# A minibinder against a Streptomyces integrase core domain-containing protein

The target was an integrase core domain-containing protein from Streptomyces.

Target sequence: MRERDITGVTRRKRRSLTRPAKKAVPAHDLIGRDFTAADPGLKLVGDITYIPTDKGWLYLATWLDLATREIVGYSMADHHRASLVVDALTMAAGRGRLQTGCIVHSDRGAEYTSDELRREISRLGLRQSMG

Starting binder: MSEKEAMAKVRKKVRKYVRVMRKKGASEAEIKAAFKKHIRKAFAKYDNSEEAFEELMEELREALR

Predicted starting complex, target first:
Amino acid sequence: MRERDITGVTRRKRRSLTRPAKKAVPAHDLIGRDFTAADPGLKLVGDITYIPTDKGWLYLATWLDLATREIVGYSMADHHRASLVVDALTMAAGRGRLQTGCIVHSDRGAEYTSDELRREISRLGLRQSMG
Amino acid sequence: MSEKEAMAKVRKKVRKYVRVMRKKGASEAEIKAAFKKHIRKAFAKYDNSEEAFEELMEELREALR
């Protein structure tokens, strides 16, 4: 009946400039306390490191393979938008480091709760997890 | 997006870093030292990061040429 009209709140997205904790729906925790994996490409953990510089922040996103303990994808930027973590994941995928159904686990940071990452995870046939 | 495209984006960011540091008057040696310090600090929590580190250092060397 009136399903599309509900999204007429598009104007309220302006709050993303002022409201830090809104709109994101975190993924469920798919790994619990099991931070082990039998084979490469089954479980990854994501992280973002912030490095102050004279110009500002340098951001580095990484995806760690829990079987090999290697960084299988990384990305750098002078911003912390969702593309930072997406680009790192795309690198891992393009290098053949991911199996279909791989669990990609992270905290609930805004970069990870983004629609952009969710879409890429879906496109790659992966499963998102958050702790 | 392919791995090739992902690496191209990394390369672009490293080149931007070099460009900015040169505008600030940094020498090549200063640019290398600062970049290395930042990446080592970022990778300090990961014991096994040698391949990624060397990859980034190679991109820096290329950007400085």
């Amino acid at each position: 009946m009136r399903e599309r009209d509900i999204t007429g709140v598009t104007r309220r997205k302006r709050r993303s400039l002022t409201r830090p904790a809104k709109k994101a729906v975190p993924a469920h925790d798919l790994i619990g306390r099991d931070f082990t994996a039998a084979d490469p490409g089954l479980k990854l953990v994501g992280d973002i490191t912030y490095i102050p510089t004279d110009k500002g922040w340098l951001y580095l996103a990484t995806w760690l393979d829990l079987a090999t303990r290697e960084i299988v994808g990384y990305s750098m930027a002078d911003h912390h938008r969702a593309s930072l973590v997406v680009d790192a994941l795309t690198m891992a995928a393009g290098r053949g480091r991911l199996q279909t159904g791989c669990i990609v686990h992270s905290d609930r940071g805004a970069e990870y709760t983004s629609d952009e990452l969710r879409r890429e995870i879906s496109r790659l046939g992966l499963r998102q997890s958050m702790g | 997006m392919s791995e090739k495209e992902a690496m191209a984006k990394v390369r672009k960011k490293v080149r931007k870093y070099v460009r900015v540091m040169r505008k600030k008057g940094a020498s090549e040696a200063e640019i290398k030292a600062a970049f290395k310090k930042h990446i080592r600090k970022a990778f300090a929590k990961y014991d096994n990061s040698e391949e990624a580190f060397e990859e980034l250092m190679e991109e820096l060397r290329e950007a400085l040429r």

Every structure and outcome described here was computed, not measured.

## The polar rim

Trial 1 applied K9Q/V20P/E55A to the starting binder, the current lead. Binder K9 formed a salt bridge with target D87, V20 had no steady partner, and E55 engaged target Y74 and R95. Following these swaps, predicted binding was greatly reduced, and the variant could not be placed reliably. Removing salt bridges and putting a helix-breaking proline into helix 1 could each have contributed.

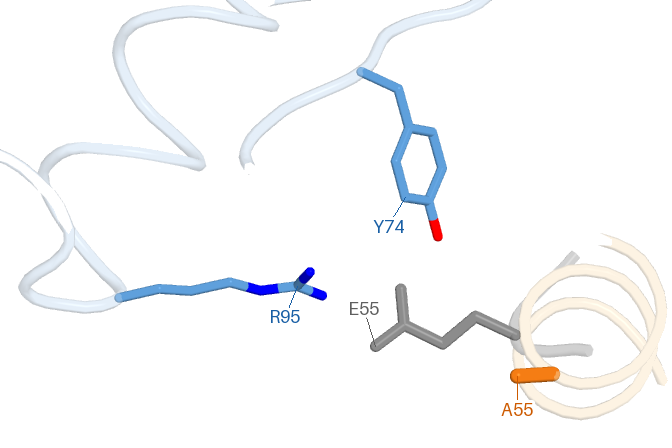
E55A overlaid on the earlier pose near target Y74 and R95, with the old side chain gray, the new one orange and target residues blue. Here and below, any dashes link polar atoms that lie close in one sampled model; the text counts only contacts that most of the models share.

Trial 2 tested S2L/K24E. Binder S2 made no lasting contact, while K24 grazed target D54 and K55. The mutations compromised predicted affinity and left the binding mode uncertain. A glutamate near D54 might have been repelled, but such faint original contacts explained little.

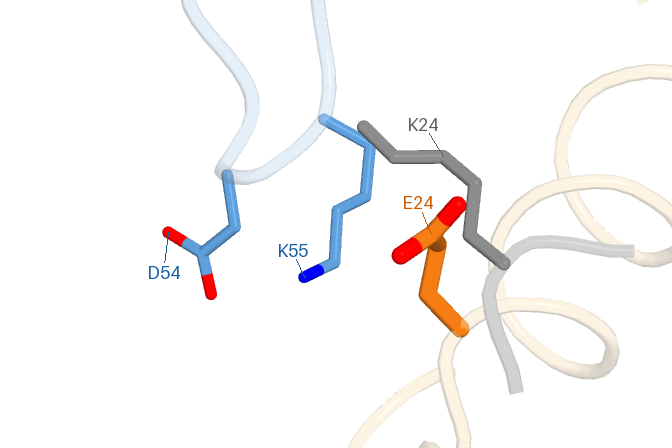
K24E beside target D54 and K55.

## Helix 1 and the connecting loop

Trial 3 introduced A6V/N48K. Binder A6 rested on target M91, and N48, in the loop between helices 2 and 3, brushed target T68 through I71. The bottom line was much improved predicted binding, and this variant became the current lead. V6 reached target D87 and T90 as well as M91, while K48 formed a backbone-to-backbone hydrogen bond with target R69. Valine probably filled space that alanine had left open, although the loop may have shared the credit.

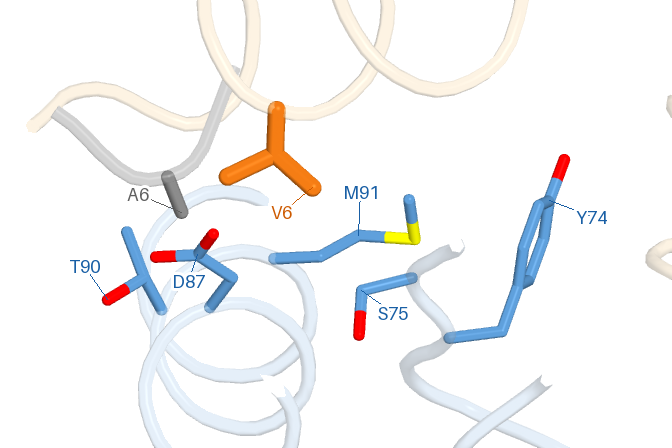
A6V among target Y74, S75, D87, T90 and M91.

Trial 4 made S49D/E55Q. Binder S49 lay against target I71, and E55 hydrogen-bonded to target Y74 and paired with R95. By the model's reckoning, the variant was a far weaker binder than the current lead. D49 still touched I71, and Q55 hydrogen-bonded to both Y74 and R95, but the salt bridge was gone. A neutral amide may have been a poor substitute for the charge, or the loop may have disfavored aspartate.

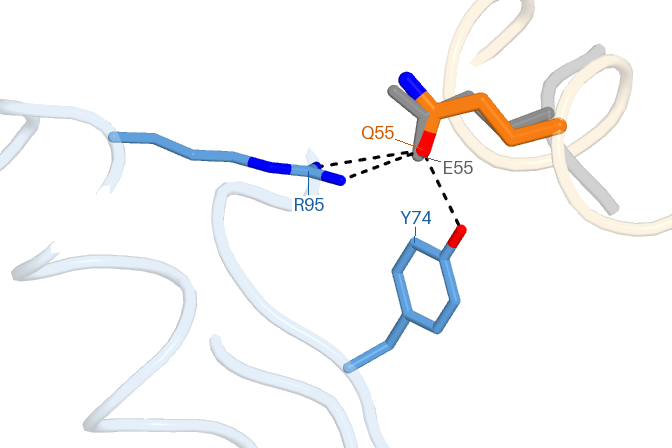
E55Q with target Y74 and R95.

Trial 5 combined V6Y/K48R. Binder V6 sat against target D87, T90 and M91, and K48 held the backbone bond to target R69. After these swaps, modelled binding fell sharply. Y6 reached target G94 but left D87, R48 touched R69 without the hydrogen bond, and binder E3 and M7 lost contact with target M91. The large ring plausibly pushed the start of helix 1 out of position.

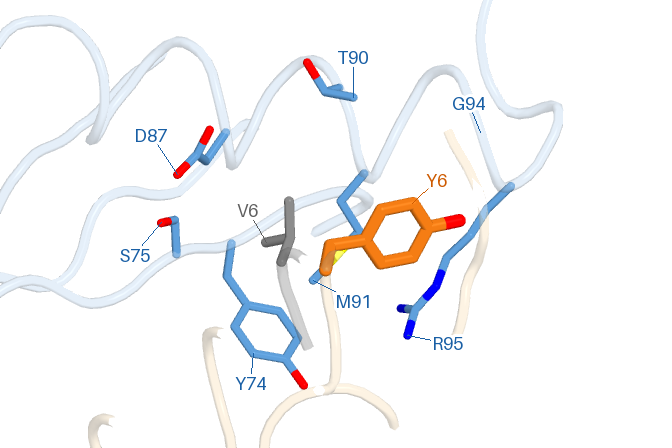
V6Y near target D87, T90, M91 and G94.

## Around target R95

Trial 6 tested E3K/E55R. Both binder glutamates formed salt bridges with target R95, and E3 also lay against target M91 and G94. The mutations severely compromised predicted affinity, and no dependable complex emerged. Surrounding an arginine with positive charges probably turned attraction into repulsion.

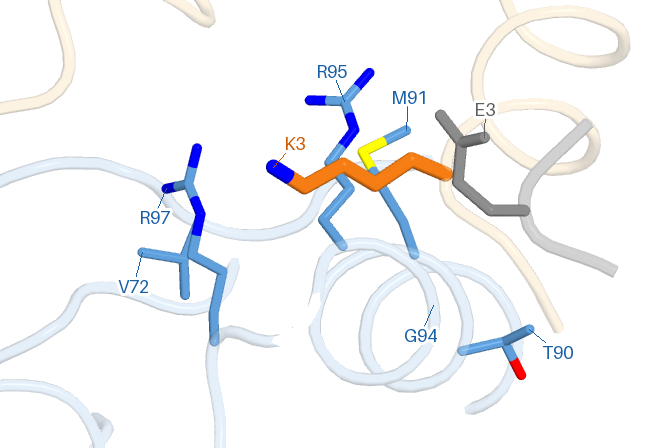
E3K superposed on the earlier pose near target M91, G94 and R95.

Trial 7 paired E3D/K24Q. Binder E3 bridged to target R95, and K24 leaned on target D54. The net prediction was much poorer binding, with no trustworthy placement. Aspartate kept the charge but was one methylene shorter, so reach may have mattered. The loss of lysine beside an acidic partner was another possible cause.

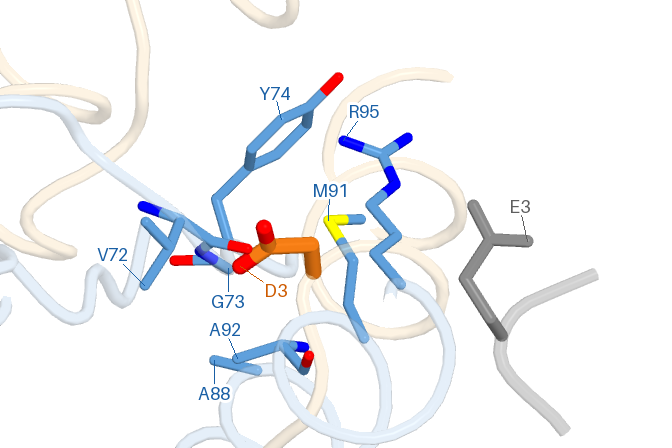
E3D laid onto the earlier pose near target Y74, M91 and R95.

## The hydrophobic face and its edges

Trial 8 introduced K16A/I39E/Y46Q. Binder K16 paired with target D78, I39 skimmed target I51, L60 and M76, and Y46 covered target L64 and I71. The model judged this a far weaker binder than the current lead and could not settle its position. Placing a carboxylate by a nonpolar surface and removing an aromatic cover were both likely costs, not separable from the lost lysine.

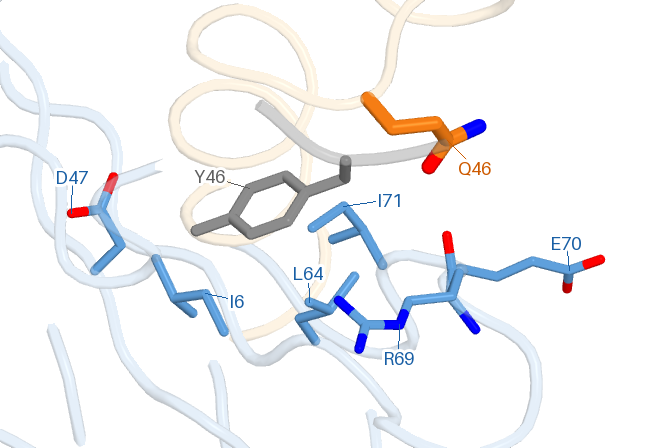
Y46Q overlaid on the earlier pose near target D47, L64 and I71.

Trial 9 made K24H/K48H. Binder K24 touched target D54, and K48 was bonded to the backbone of target R69. Following these swaps, predicted binding was reduced. H24 shifted to target K55, and H48 only grazed R69. Histidine, shorter and mostly uncharged, may have served less well near target D54 and E70.

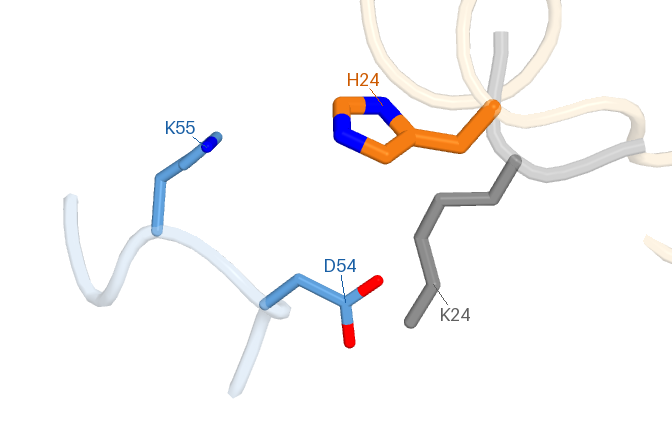
K24H beside target D54 and K55.

Trial 10 tested Y17W/E51R. Binder Y17 lay on target I51 and T53, while E51 paired with target R97 but also sat near the like-charged target E70. The mutations spared predicted affinity, and the current lead was retained. W17 contacted target I51 and L58 and hydrogen-bonded to the backbone of P52, whereas R51 approached target R95 and R97. Either both positions were tolerant or a gain offset a repulsion.

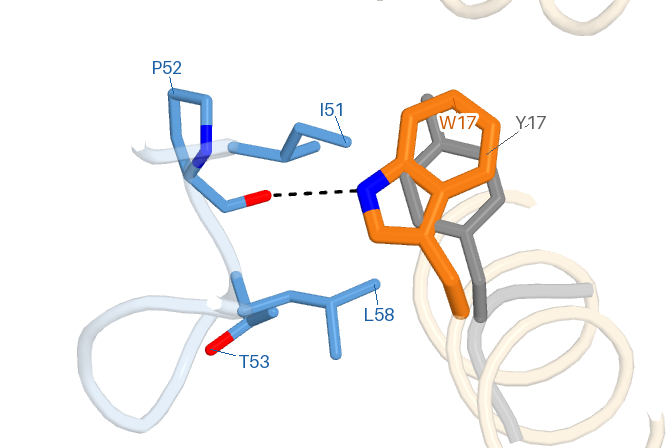
Y17W with target I51, P52, T53 and L58.

Trial 11 combined E3K/S49Q/A52P. Binder E3 paired with target R95, S49 touched target I71, and A52 met target I71 and Y74. The verdict was much poorer predicted binding. K3 gave up the salt bridge for a hydrogen bond to the backbone of target G94, Q49 bonded to the backbone of target R69 and I71, and P52 kept only Y74. The new bonds apparently could not repay the charge reversal or possible proline strain in helix 3.

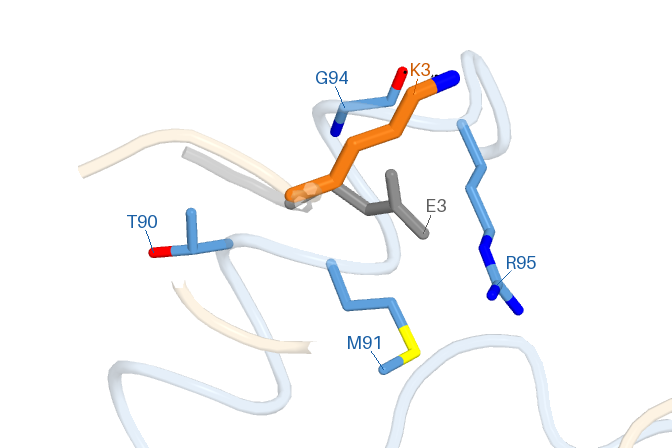
E3K near target M91, G94 and R95.

Trial 12 paired E3Q/Y17K. Binder E3 supplied a countercharge to target R95, and Y17 covered target I51 and T53. In the model, the variant was a far weaker binder than the current lead, with no reliable docking. Glutamine preserved the length of E3 without its charge, again suggesting a need for glutamate, though losing the ring at 17 may also have hurt.

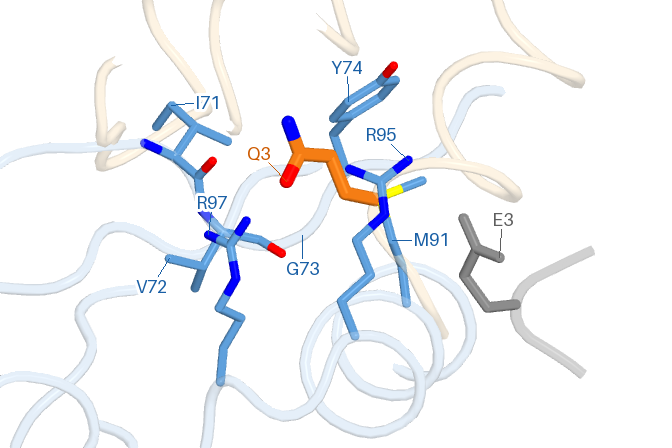
E3Q superposed on the earlier pose near target Y74, M91 and R95.

## Helix 3 and neighboring contacts

Trial 13 introduced A52F/L56I. Binder A52 touched target I71 and Y74, and L56 touched target Y74 and M76. Following these swaps, predicted binding was enhanced, and the variant became the current lead. F52 extended to target L60, while I56 kept M76. In the loop, binder S49 gained a hydrogen bond to the backbone of target R69 as K48 lost its own. A closer hydrophobic fit was the likely benefit, but neither swap was tested alone.

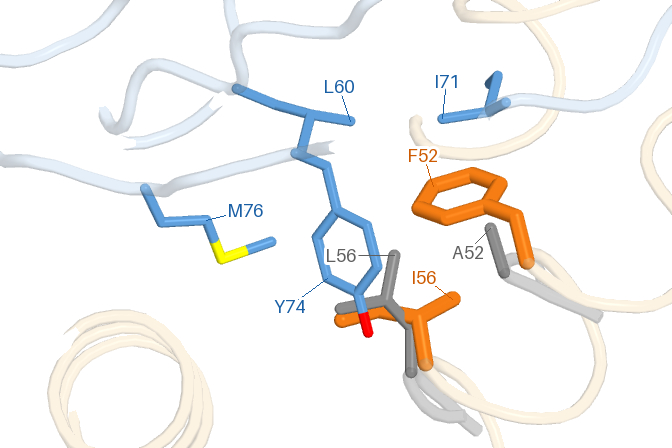
A52F/L56I against target L60, I71, Y74 and M76.

Trial 14 made V6I/A42I/E51A. Binder V6 nestled among target S75, D87, T90 and M91, A42 touched target T49, and E51 lay near target E70. The mutations compromised modelled affinity. I6 kept the same partners, I42 added target L60, and A51 made no steady contact. Binder F52 lost L60 and E3 lost M91, suggesting that the added bulk displaced existing contacts.

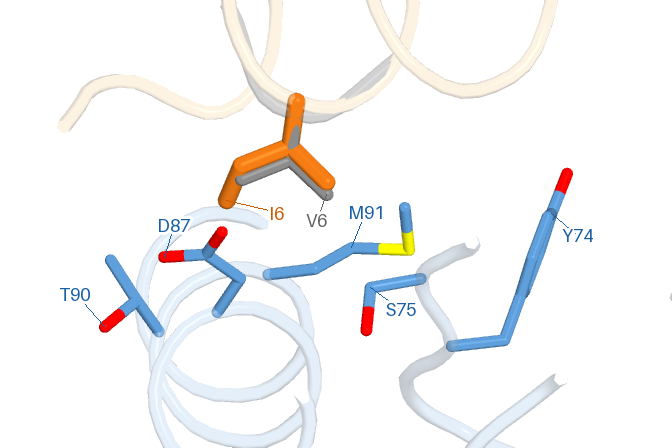
V6I among target S75, D87, T90 and M91.

Trial 15 tested V6A/K16E/H38K. Binder V6 occupied the site beside target M91, K16 paired with target D78, and H38 rested on target I51 and P52. The result was much poorer predicted binding. A6 retained only M91, E16 had no steady partner, and K38 touched I51 and bonded to the backbone of P52. The shrunken contact at 6 fitted a preference for valine, without proving it responsible.

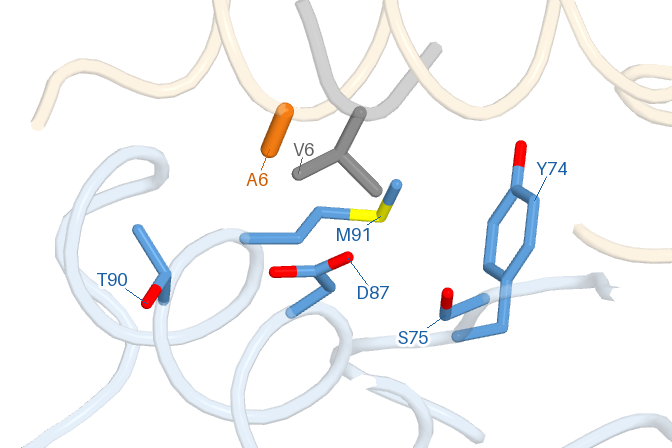
V6A near target S75, D87, T90 and M91.

Trial 16 paired A42L/S49E. Binder A42 met target T49, while S49 touched target I71 and hydrogen-bonded to the backbone of R69 and I71. By the model's estimate, this was a far weaker binder than the current lead. L42 still met T49, but E49 disengaged, and binder K48 and F52 lost target R69 and L60, respectively. Every replacement of S49 had accompanied a large loss, hinting that this loop suited a small polar residue.

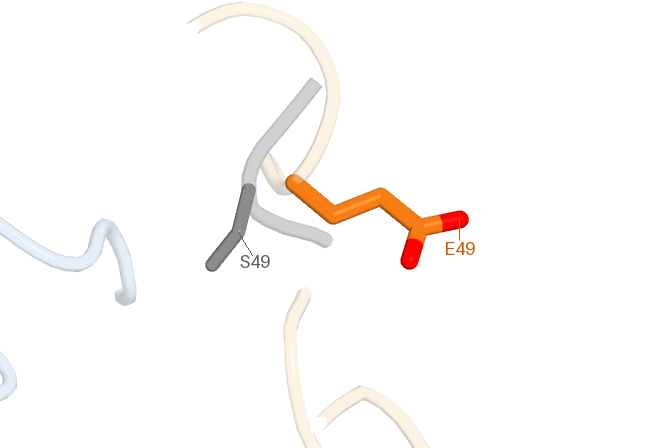
S49E with the old binder laid onto the new pose, where no target residue was close enough to draw.

## The flanks of the interface

Trial 17 combined K13V/K16E/F52A. Binder K13 and K16 both formed salt bridges with target D78, with K13 also lying along target L58, M76 and A77. F52 covered target L60, I71 and Y74. After these swaps, predicted binding was enhanced, giving a new current lead. V13 kept M76 and A77, and A52 kept Y74. Binder E16, Y17 and V20 now met target K55, and M21 met target D54. Helix 1 seemed to have traded D78 for this target loop, where the new negative charge could complement K55. Neither the D78 bridges nor the phenylalanine appeared essential.

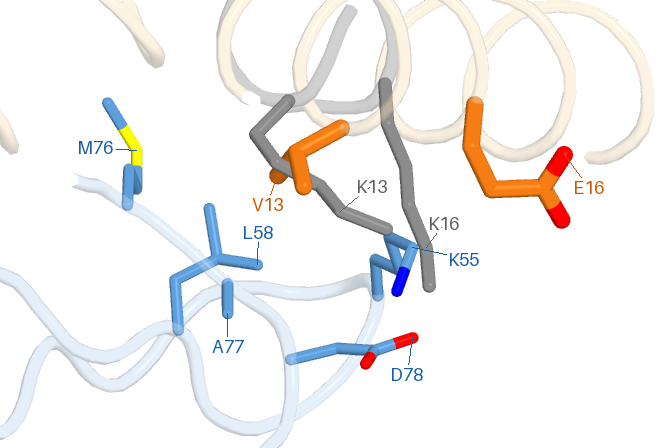
K13V/K16E with target K55, L58, M76, A77 and D78.

Trial 18 introduced E16D/H38Y/E51W. Binder E16 touched target K55, H38 lay on target I51 and T53 and bonded to the backbone of P52, and E51 paired with target R97. The mutations left predicted affinity about the same, so the current lead stayed. Y38 hydrogen-bonded to target D54, and W51 spread over target E70, I71, V72, Y74 and M91. However, D16 hardly reached K55, and binder M7 lost Y74 and M91. Gains and losses may have cancelled.

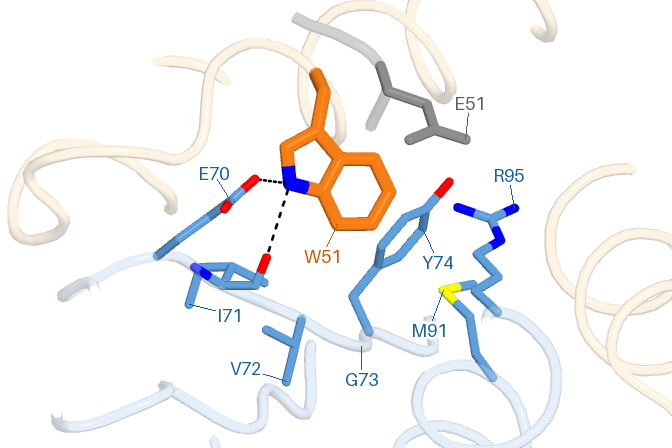
W51 of the E51W swap beside target E70, I71, V72, Y74 and M91.

Trial 19 tested M1Y/A52L. Binder M1 touched target D87, and A52 touched target Y74. The bottom line was much poorer predicted binding. Y1 found no steady partner, L52 added target I71, and binder E16 lost target K55. Since both alanine and phenylalanine had been accommodated at 52, size alone was no explanation, and the contacts did not clearly account for so large a drop.

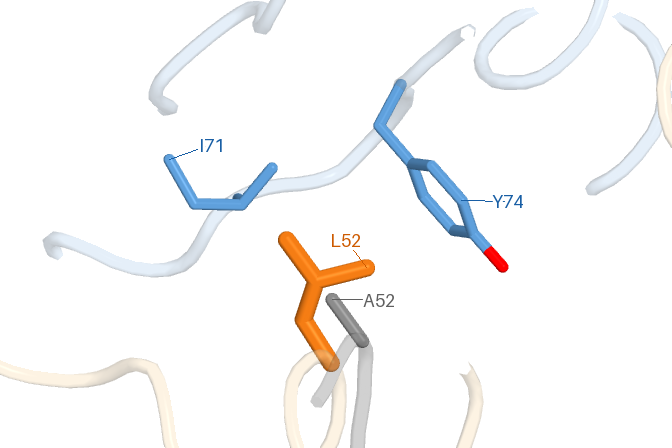
A52L against target I71 and Y74.

## What the target wants from a binder

The best design came from trial 17. It carried A6V/K13V/K16E/N48K/L56I and was predicted to bind far better than the starting binder.

Final binder: MSEKEVMAKVRKVVREYVRVMRKKGASEAEIKAAFKKHIRKAFAKYDKSEEAFEEIMEELREALR

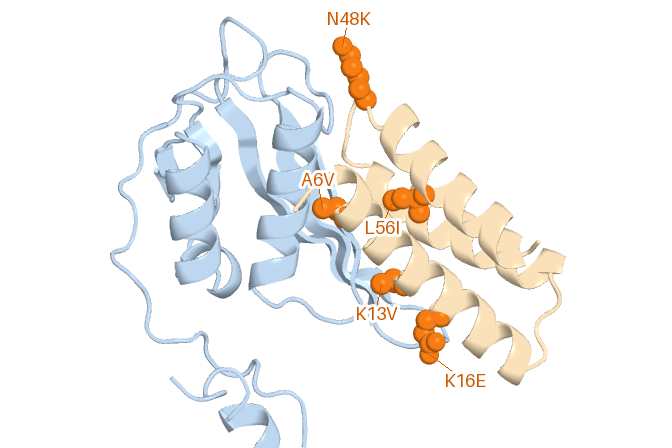
The final complex, with the target pale blue, the binder pale orange and side chains that differ from the start as orange spheres.

Because swaps always came in groups, preferences at single positions remained inferences. The predictions favored a hydrophobic center of moderate bulk: binder V6 against target T90 and M91, V13 against M76 and A77, and M7, A52 and I56 around Y74. Binder F43 and Y46 supplied aromatic cover for target L60, L64 and I71, while Y17 and H38 lay beside target T53.

At the rim, the predictions favored glutamates at binder 3 and 55 facing target R95, with K9 and K45 retained opposite target D87 and D47. They also favored K48 and the small S49 near target R69 to I71, and E16, in combination with V13 and A52, beside target K55. Binder position 51 tolerated very different side chains.

The predictions argued against removing or reversing the charges facing R95, shortening E3, departing from valine at 6, enlarging 42 or 49, and placing proline in the helices. Extra contacts did not reliably improve predicted binding, particularly when they came at the expense of established ones.